Client: A phenylalanine on a loop of my target sits in the middle of the modelled binding site. The target is a YolD-like family protein from Priestia, possibly just one domain of it: MEQINFILIEALHTNKQVYLTYYKKGQCITEKGFIQFVDFLGNLFVFIDEVFELKNKMRLSELIDVHFT

My starting binder is this nanobody: QVQLVESGGGLVQAEGSLRLSCLVSGDILSTSAVGWYRQAPGKQREFVARINLEGKIAYADSVRGRFTISKDNSKKTLYLQMGSLQPEDTAVYYCRLKSDSDYWGQGTQVTVSS

Predicted starting complex, target first:
């Protein structure tokens, strides 16, 4: 938990690309993207995915892993 | 509720062709980003092709020049024309539609025999 939160904050401030692994609709998905917003109290973050270049609004509780590319 | 239904998969010989279809229930195809993914046995699901919201097309390197993504908004259908098929293209193919929500089809099996 603390390592994921640290990487999210660093990625947000540096605008560096990350790999994200998360659950969505019963599936584990890994994608590349850029962190745009993080709200720990609101259980929320936003990333822009590499493929569609769309905002993805996600709950922090759905995020399994994040690391820099 | 939006549903995506793939069809057109099957067994085909190497160098053959198939056209996959993905029927979108609901009137959101024209306002959504869309794409195809595939998953071979024992591998992670991988990107194949997409049309973004601006209408720009991108392909994975492994399929560029052989596959063509298109859509017909009046028929609410996304297509993948697959040519020069090889055994390595064997996979379950999934359509994906992203709008306010993220939708996946159930998949259609493509098997390419040598």
């Amino acid at each position: 938990m603390e390592q994921i939160n640290f990487i999210l904050i660093e990625a947000l401030h540096t605008n560096k690309q990350v790999y994200l692994t998360y659950y969505k609709k019963g599936q584990c998905i890994t994608e590349k993207g850029f962190i745009q917003f993080v709200d720990f109290l609101g259980n929320l973050f936003v990333f822009i995915d590499e493929v569609f270049e769309l905002k993805n609004k996600m709950r922090l509780s759905e995020l399994i892993d994040v690391h820099f590319t | 509720q939006v549903q995506l239904v793939e069809s057109g998969g099957g067994l085909v010989q190497a160098e053959g062709s198939l056209r996959l279809s993905c029927l979108v229930s609901g009137d959101i195809l024209s306002t959504s980003a869309v794409g195809w993914y595939r998953q071979a046995p024992g591998k992670q699901r991988e990107f194949v092709a997409r049309i973004n919201l601006e209408g720009k097309i991108a392909y994975a390197d492994s399929v560029r020049g052989r596959f063509t993504i298109s859509k017909d908004n009046s028929k609410k259908t996304l297509y993948l024309q697959m040519g020069s098929l090889q055994p390595e293209d064997t996979a379950v193919y999934y359509c994906r539609l992203k709008s306010d929500s993220d939708y996946w089809g159930q998949g259609t099996q493509v098997t390419v025999s040598s």

Consultant: That is target F52, with both chains numbered sequentially rather than by an antibody scheme. Binder A33, Y37, R50, R96 and K98 surround it. Every structure and outcome here is computed, and only experiments could confirm them. Each design is compared with the baseline, the best one so far.

Client: Binder R96, in CDR3, forms a salt bridge with target E31 and lies against F52. How does R96K fare against the starting design?

Consultant: It is predicted to fare worse, with no reliable pose. Lysine keeps the charge, so arginine's longer reach may matter in this setting.

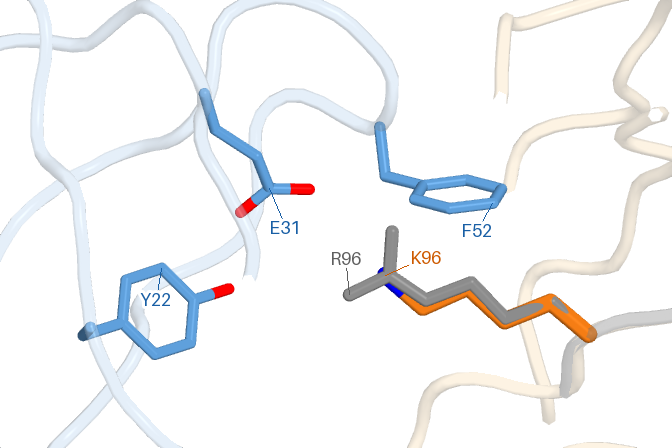
R96K overlaid on the baseline pose near target Y22, E31 and F52, with the old side chain gray, the new one orange and target residues blue. The close-ups each come from a single predicted structure, whose polar contacts are dashed; a bond that most other predictions lack is treated as absent in the text.

Client: Binder D102, also in CDR3, rests against target K24. Should I prioritize D102Y?

Consultant: No, predicted binding falls, and the binder finds no convincing position. Losing a negative charge beside a lysine may cost more than tyrosine returns.

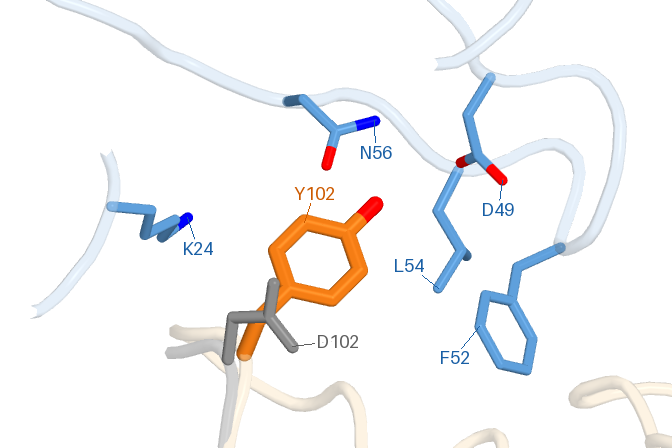
D102Y overlaid on the baseline pose near target K24, L54 and N56.

Client: Binder R50, in CDR2, hydrogen-bonds to the backbone of target V51 and touches V51 and F52. Does R50K, together with D102F beside target K24, disrupt association?

Consultant: No, predicted association is greatly promoted, and this becomes the baseline. The pose shifts. K50 keeps the backbone bond and the F52 contact, while F102 nestles against target Y22, K24, N56 and M58 and hydrogen-bonds to K24 through its own backbone. Elsewhere, binder Y37 meets V51, W104 hydrogen-bonds to Y22, and K98 leaves F52 and bonds to the K55 backbone. The phenyl ring plausibly fills a largely nonpolar patch, but the two replacements arrive together, so neither can take the credit alone.

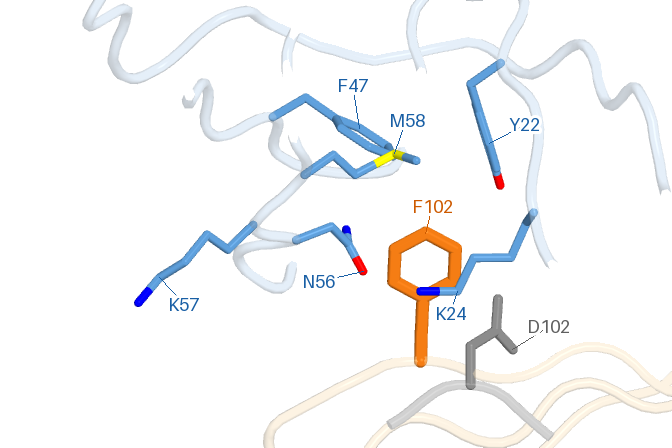
D102F among target Y22, K24, N56 and M58.

Client: With binder F102 now against target Y22, K24, N56 and M58, is F102W a poorer binder?

Consultant: Yes, far poorer in the prediction, and its placement is uncertain. The double ring may be too bulky for that patch.

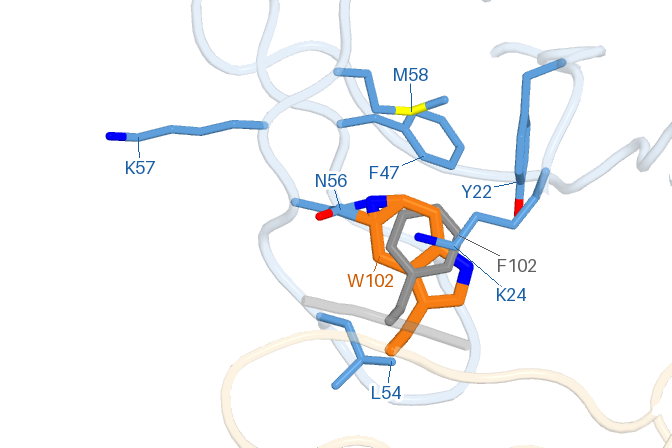
F102W with target Y22, K24, N56 and M58.

Client: Binder V34, in CDR1, only grazes target F52. Does V34A make the binder less sticky?

Consultant: Yes, it is expected to be much less sticky, with no dependable pose. So slight a contact hardly explains that. Valine may instead support the nanobody's own core.

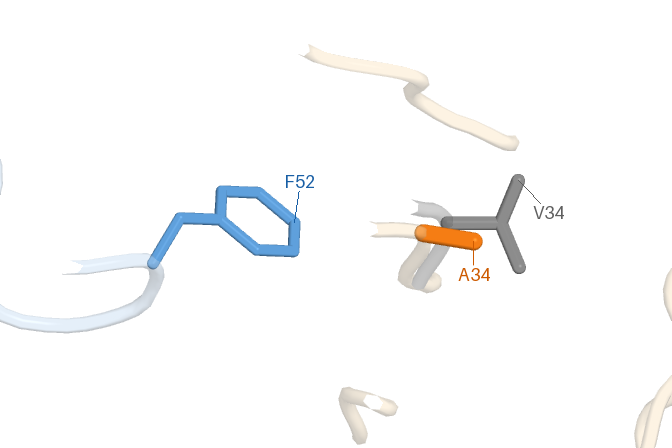
V34A near target F52.

Client: Next door, binder G35 also just brushes target F52. How does G35L compare with the baseline?

Consultant: Its predicted binding is far worse, and no clear complex emerges. Glycine has no side chain, so leucine probably takes up room that F52 or its binder neighbors need.

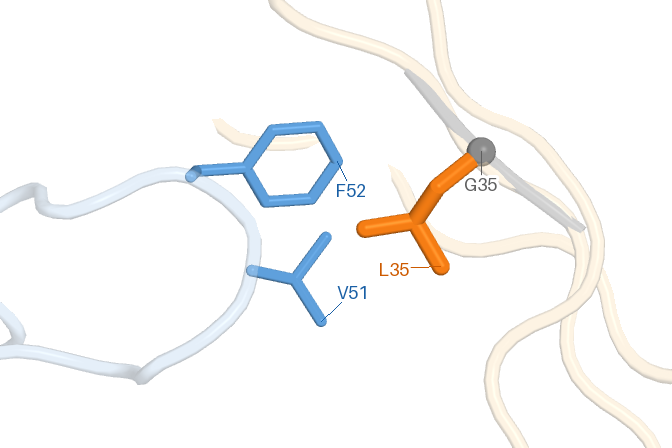
G35L overlaid on the baseline pose near target V51 and F52.

Client: Binder R96 still pairs with target E31 and touches F52. Is R96T worth prioritizing?

Consultant: No, computed binding drops sharply and the pose becomes unreliable. Threonine is short and neutral, so it cannot form the salt bridge and would probably offer F52 less surface.

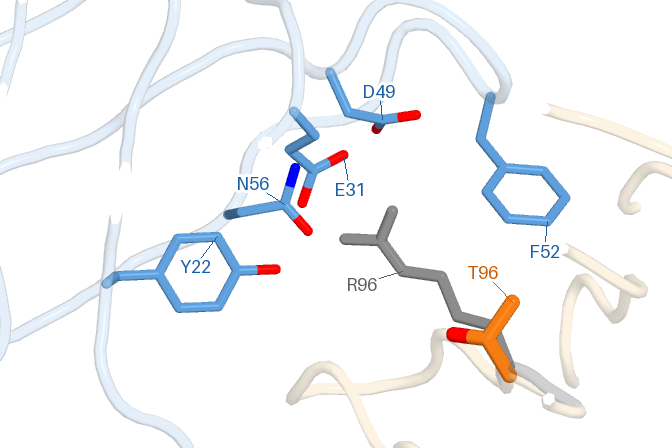
R96T overlaid on the baseline pose near target E31, D49 and F52.

Client: Binder K50 bonds to the target V51 backbone and leans on F52. Does K50Y disrupt association?

Consultant: Yes, severely in the prediction, leaving no trustworthy pose. A rigid ring probably cannot copy the way flexible lysine runs past F52 to reach the backbone.

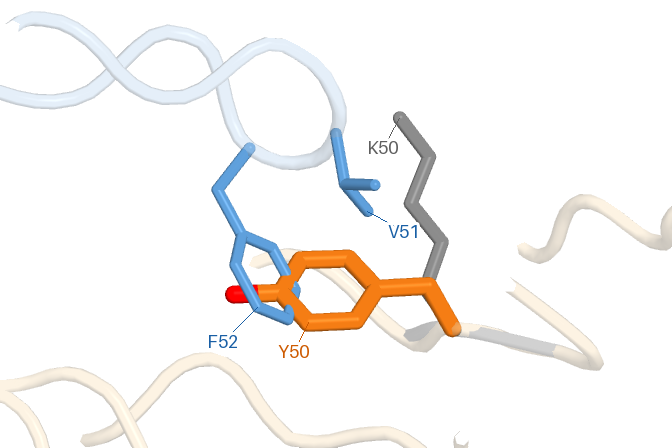
K50Y overlaid on the baseline pose near target V51 and F52.

Client: Binder A33, in CDR1, touches target F52. Binder K98, in CDR3, lies on L54 and bonds to the K55 backbone. Is A33L with K98W a poorer binder?

Consultant: Yes, it is predicted to be much poorer, without a settled position. Both replacements add bulk near the target loop and may crowd it, though either could be responsible.

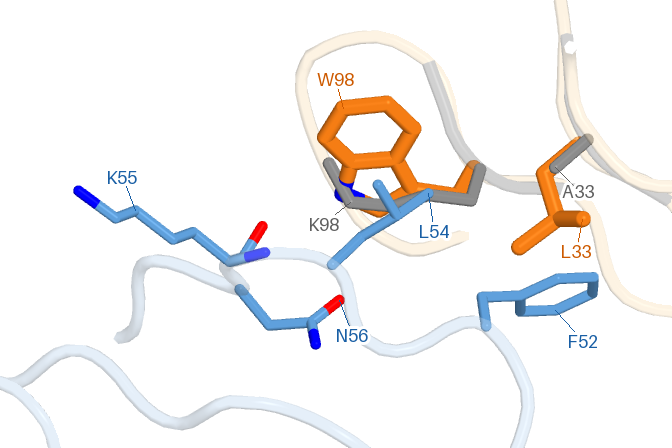
K98W and A33L overlaid on the baseline pose near target F52, L54, K55 and N56.

Client: Back at binder F102, with its target neighbors Y22, K24, N56 and M58, does F102Y reduce stickiness?

Consultant: Yes, modelled stickiness falls steeply, and the pose is in doubt. Tyrosine adds only a hydroxyl, which may lack room or a hydrogen-bond partner there.

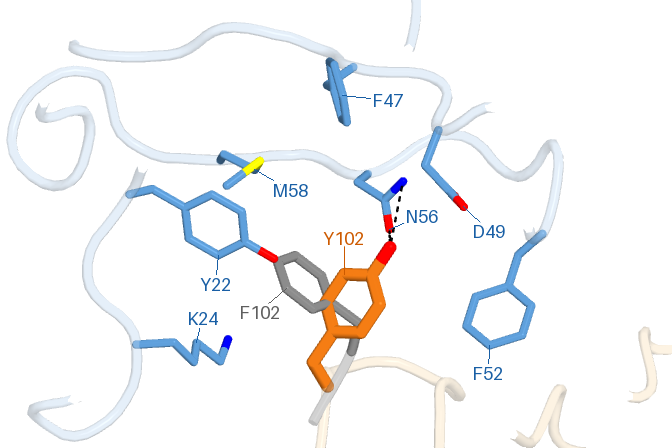
F102Y with target Y22, K24, N56 and M58.

Client: Binder S101, in CDR3, has no consistent contact with the target. How does S101D fare?

Consultant: It is predicted to fare better and becomes the baseline. D101 forms a salt bridge with target K24. The likely benefit is that this lysine gets an opposite charge while F102 keeps its place against it.

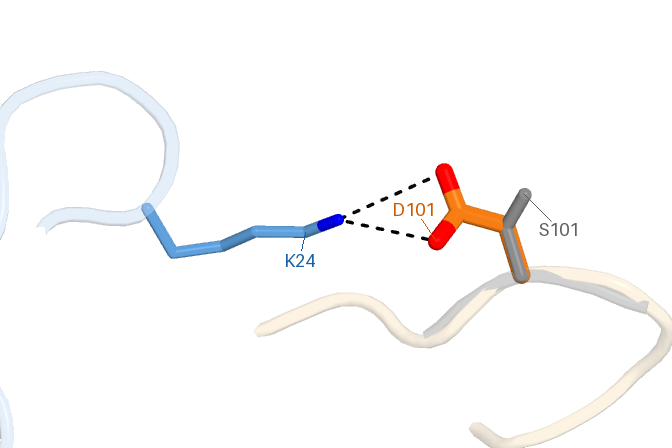
S101D beside target K24.

Client: On this baseline, binder R96 again bridges to target E31 and touches F52. Should I prioritize R96K here?

Consultant: Yes, predicted binding rises, and we carry it forward. K96 keeps both contacts, and binder K98 regains its contact with F52. The same replacement hurts the starting design, so context matters. Perhaps the slimmer lysine suits the shifted pose and leaves K98 more room.

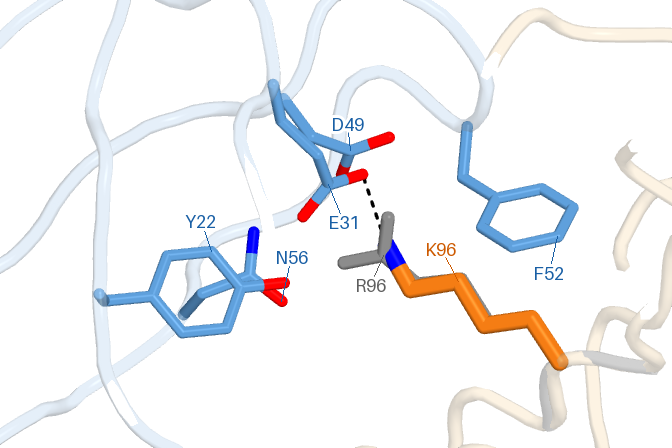
R96K near target Y22, E31, D49 and F52.

Client: Binder K96 now holds that salt bridge to target E31 and the F52 contact. Does K96E disrupt association?

Consultant: Yes, predicted association is badly disrupted, with no credible pose. Glutamate would face E31, with target D49 nearby, probably turning attraction into repulsion.

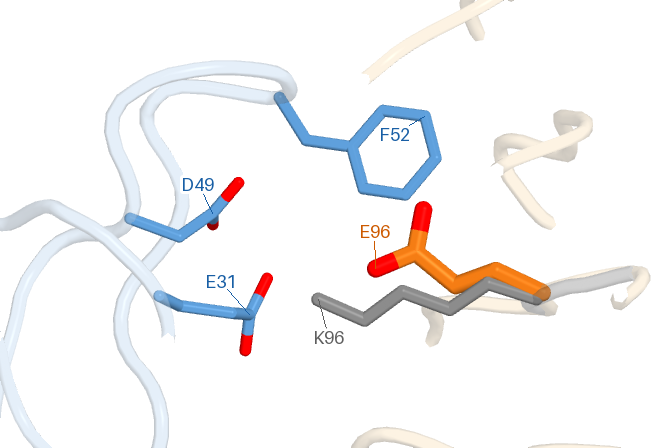
K96E overlaid on the baseline pose near target E31, D49 and F52.

Client: Binder K98 lies against target F52 and L54 and bonds to the K55 backbone. Is K98N a poorer binder?

Consultant: Yes, poorer by prediction. N98 still touches F52 and L54, but its hydrogen bond goes to target N56 instead. Asparagine may be too short to reach the K55 backbone, and it also gives up the positive charge.

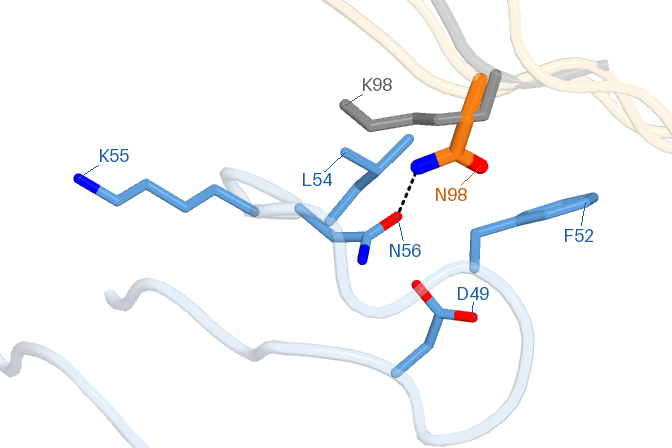
K98N near target F52, L54, K55 and N56.

Client: Suppose K98N, at that same spot, comes with A33D, replacing the binder alanine against target F52. Is the binder less sticky?

Consultant: Yes, it is expected to be far less sticky. D33 and N98 both touch target L54, and neither touches F52. Binder L53 loses L54, and Y37 trades V51 for a hydrogen bond to D49. The drop exceeds that of K98N alone, suggesting that a carboxylate is unwelcome beside these hydrophobic residues.

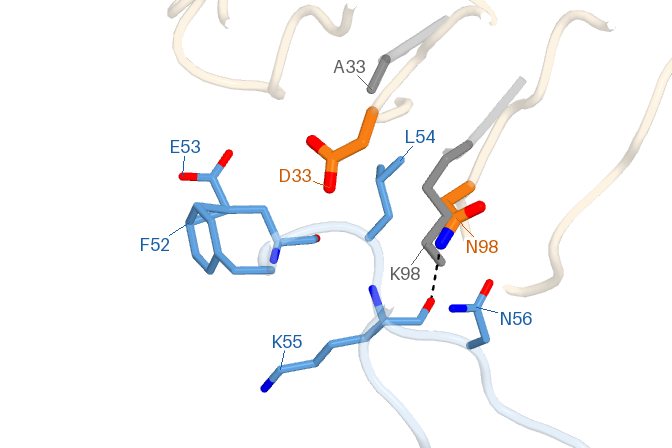
K98N and A33D near target F52, L54, K55 and N56.

Client: How does A33I fare, as a lone replacement of that binder alanine on target F52?

Consultant: Far worse, the prediction says. I33 touches both F52 and L54, binder Y37 gains F52, and K96 gains a salt bridge to target D49, but binder L53 loses L54. The added contacts do not account for the drop. Isoleucine may displace L53 and distort a close fit.

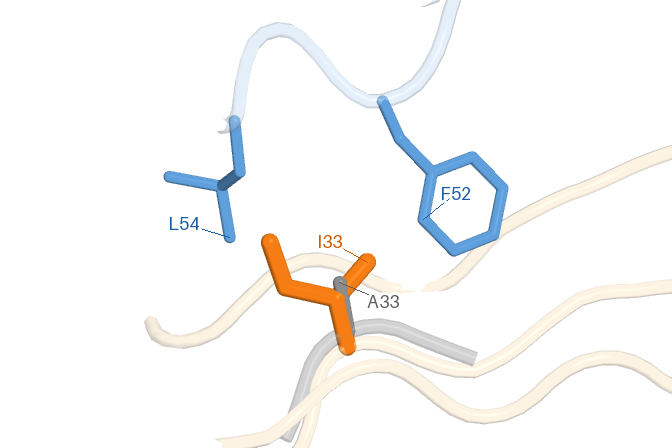
A33I near target F52 and L54.

Client: Binder K50 touches target V51 and F52, K98 touches F52 and L54, and they bond to the V51 and K55 backbones respectively. Should I prioritize K50W with K98F?

Consultant: No, computed binding falls a long way, and no firm pose appears. Rings might seem natural company for F52, but they probably forfeit those backbone bonds and add bulk. Their separate effects are unknown.

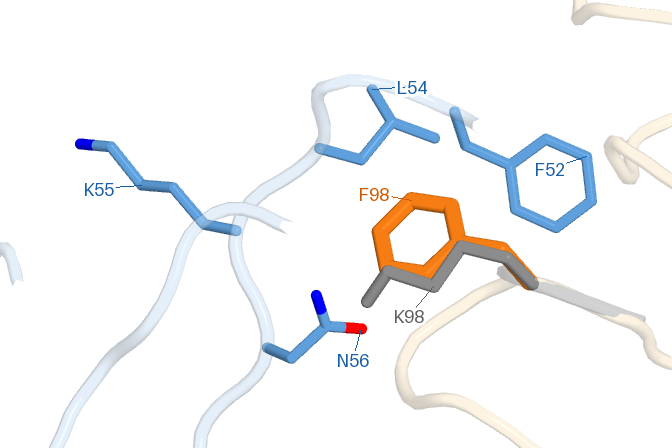
K98F, from the design that also carries K50W, overlaid on the baseline pose near target F52, L54, K55 and N56.

Client: Binder F102 still sits against target Y22, K24, N56 and M58. Does F102L disrupt association?

Consultant: Yes, modelled association suffers greatly, and the binder has no assured position. Leucine is hydrophobic too, so the patch seems to need the flat shape of a phenyl ring as well.

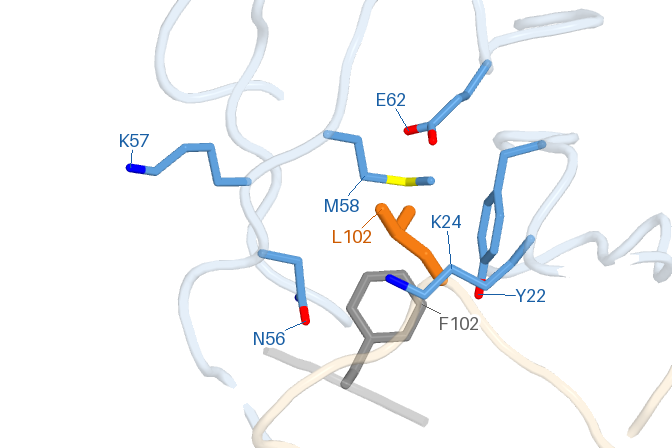
F102L overlaid on the baseline pose near target Y22, K24, N56 and M58.

Client: At that same patch, with binder D101 and K96 now in place, is F102Y a poorer binder?

Consultant: Yes, it is predicted to be far poorer. Yet Y102 touches target Y22, K24, N56 and M58 and keeps the backbone bond to K24, so the contacts leave the loss unexplained. Partly burying the hydroxyl may be costly.

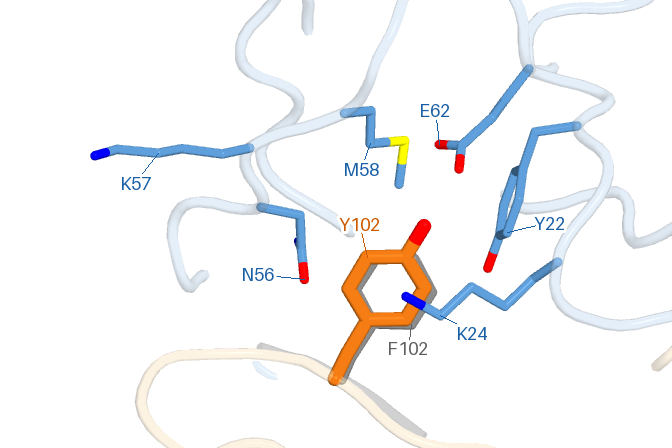
F102Y among target Y22, K24, N56 and M58.

Client: Which design is best overall?

Consultant: The one carrying R50K, R96K, S101D and D102F. It has a confidently modelled interface and is predicted to bind far better than the start: QVQLVESGGGLVQAEGSLRLSCLVSGDILSTSAVGWYRQAPGKQREFVAKINLEGKIAYADSVRGRFTISKDNSKKTLYLQMGSLQPEDTAVYYCKLKSDDFYWGQGTQVTVSS

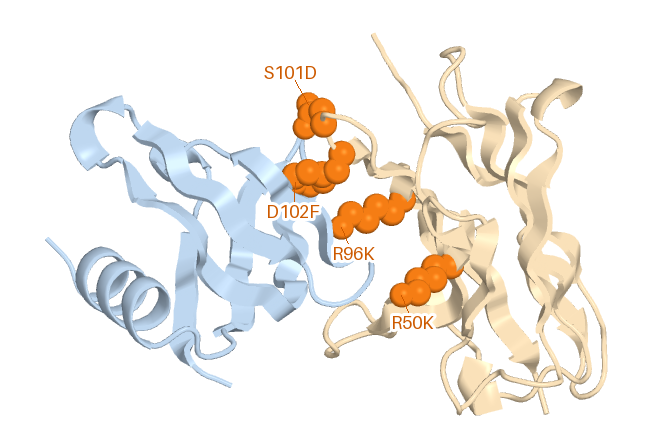
The whole final complex, with the target pale blue, the binder pale orange and the side chains that differ from the start as orange spheres.

Client: So what does this target want from a binder?

Consultant: The predictions favor a close fit around target F52, with small binder residues at 33 and 35, valine retained at 34, and lysines at 50, 96 and 98. K50 and K98 lie along F52 and bond to the target backbone, while K96 pairs with E31 and beats arginine only in the later setting. On the neighboring strands, they favor phenylalanine at binder 102, against target Y22, K24, N56 and M58, and aspartate at 101 to pair with K24. Binder Y37, R45, F47, L53 and W104 also contribute contacts, though their alternatives are untested.

The predictions argue against extra bulk around F52, acidic residues at binder 33 or 96, shorter side chains at 96 or 98, and tyrosine, tryptophan or leucine at 102.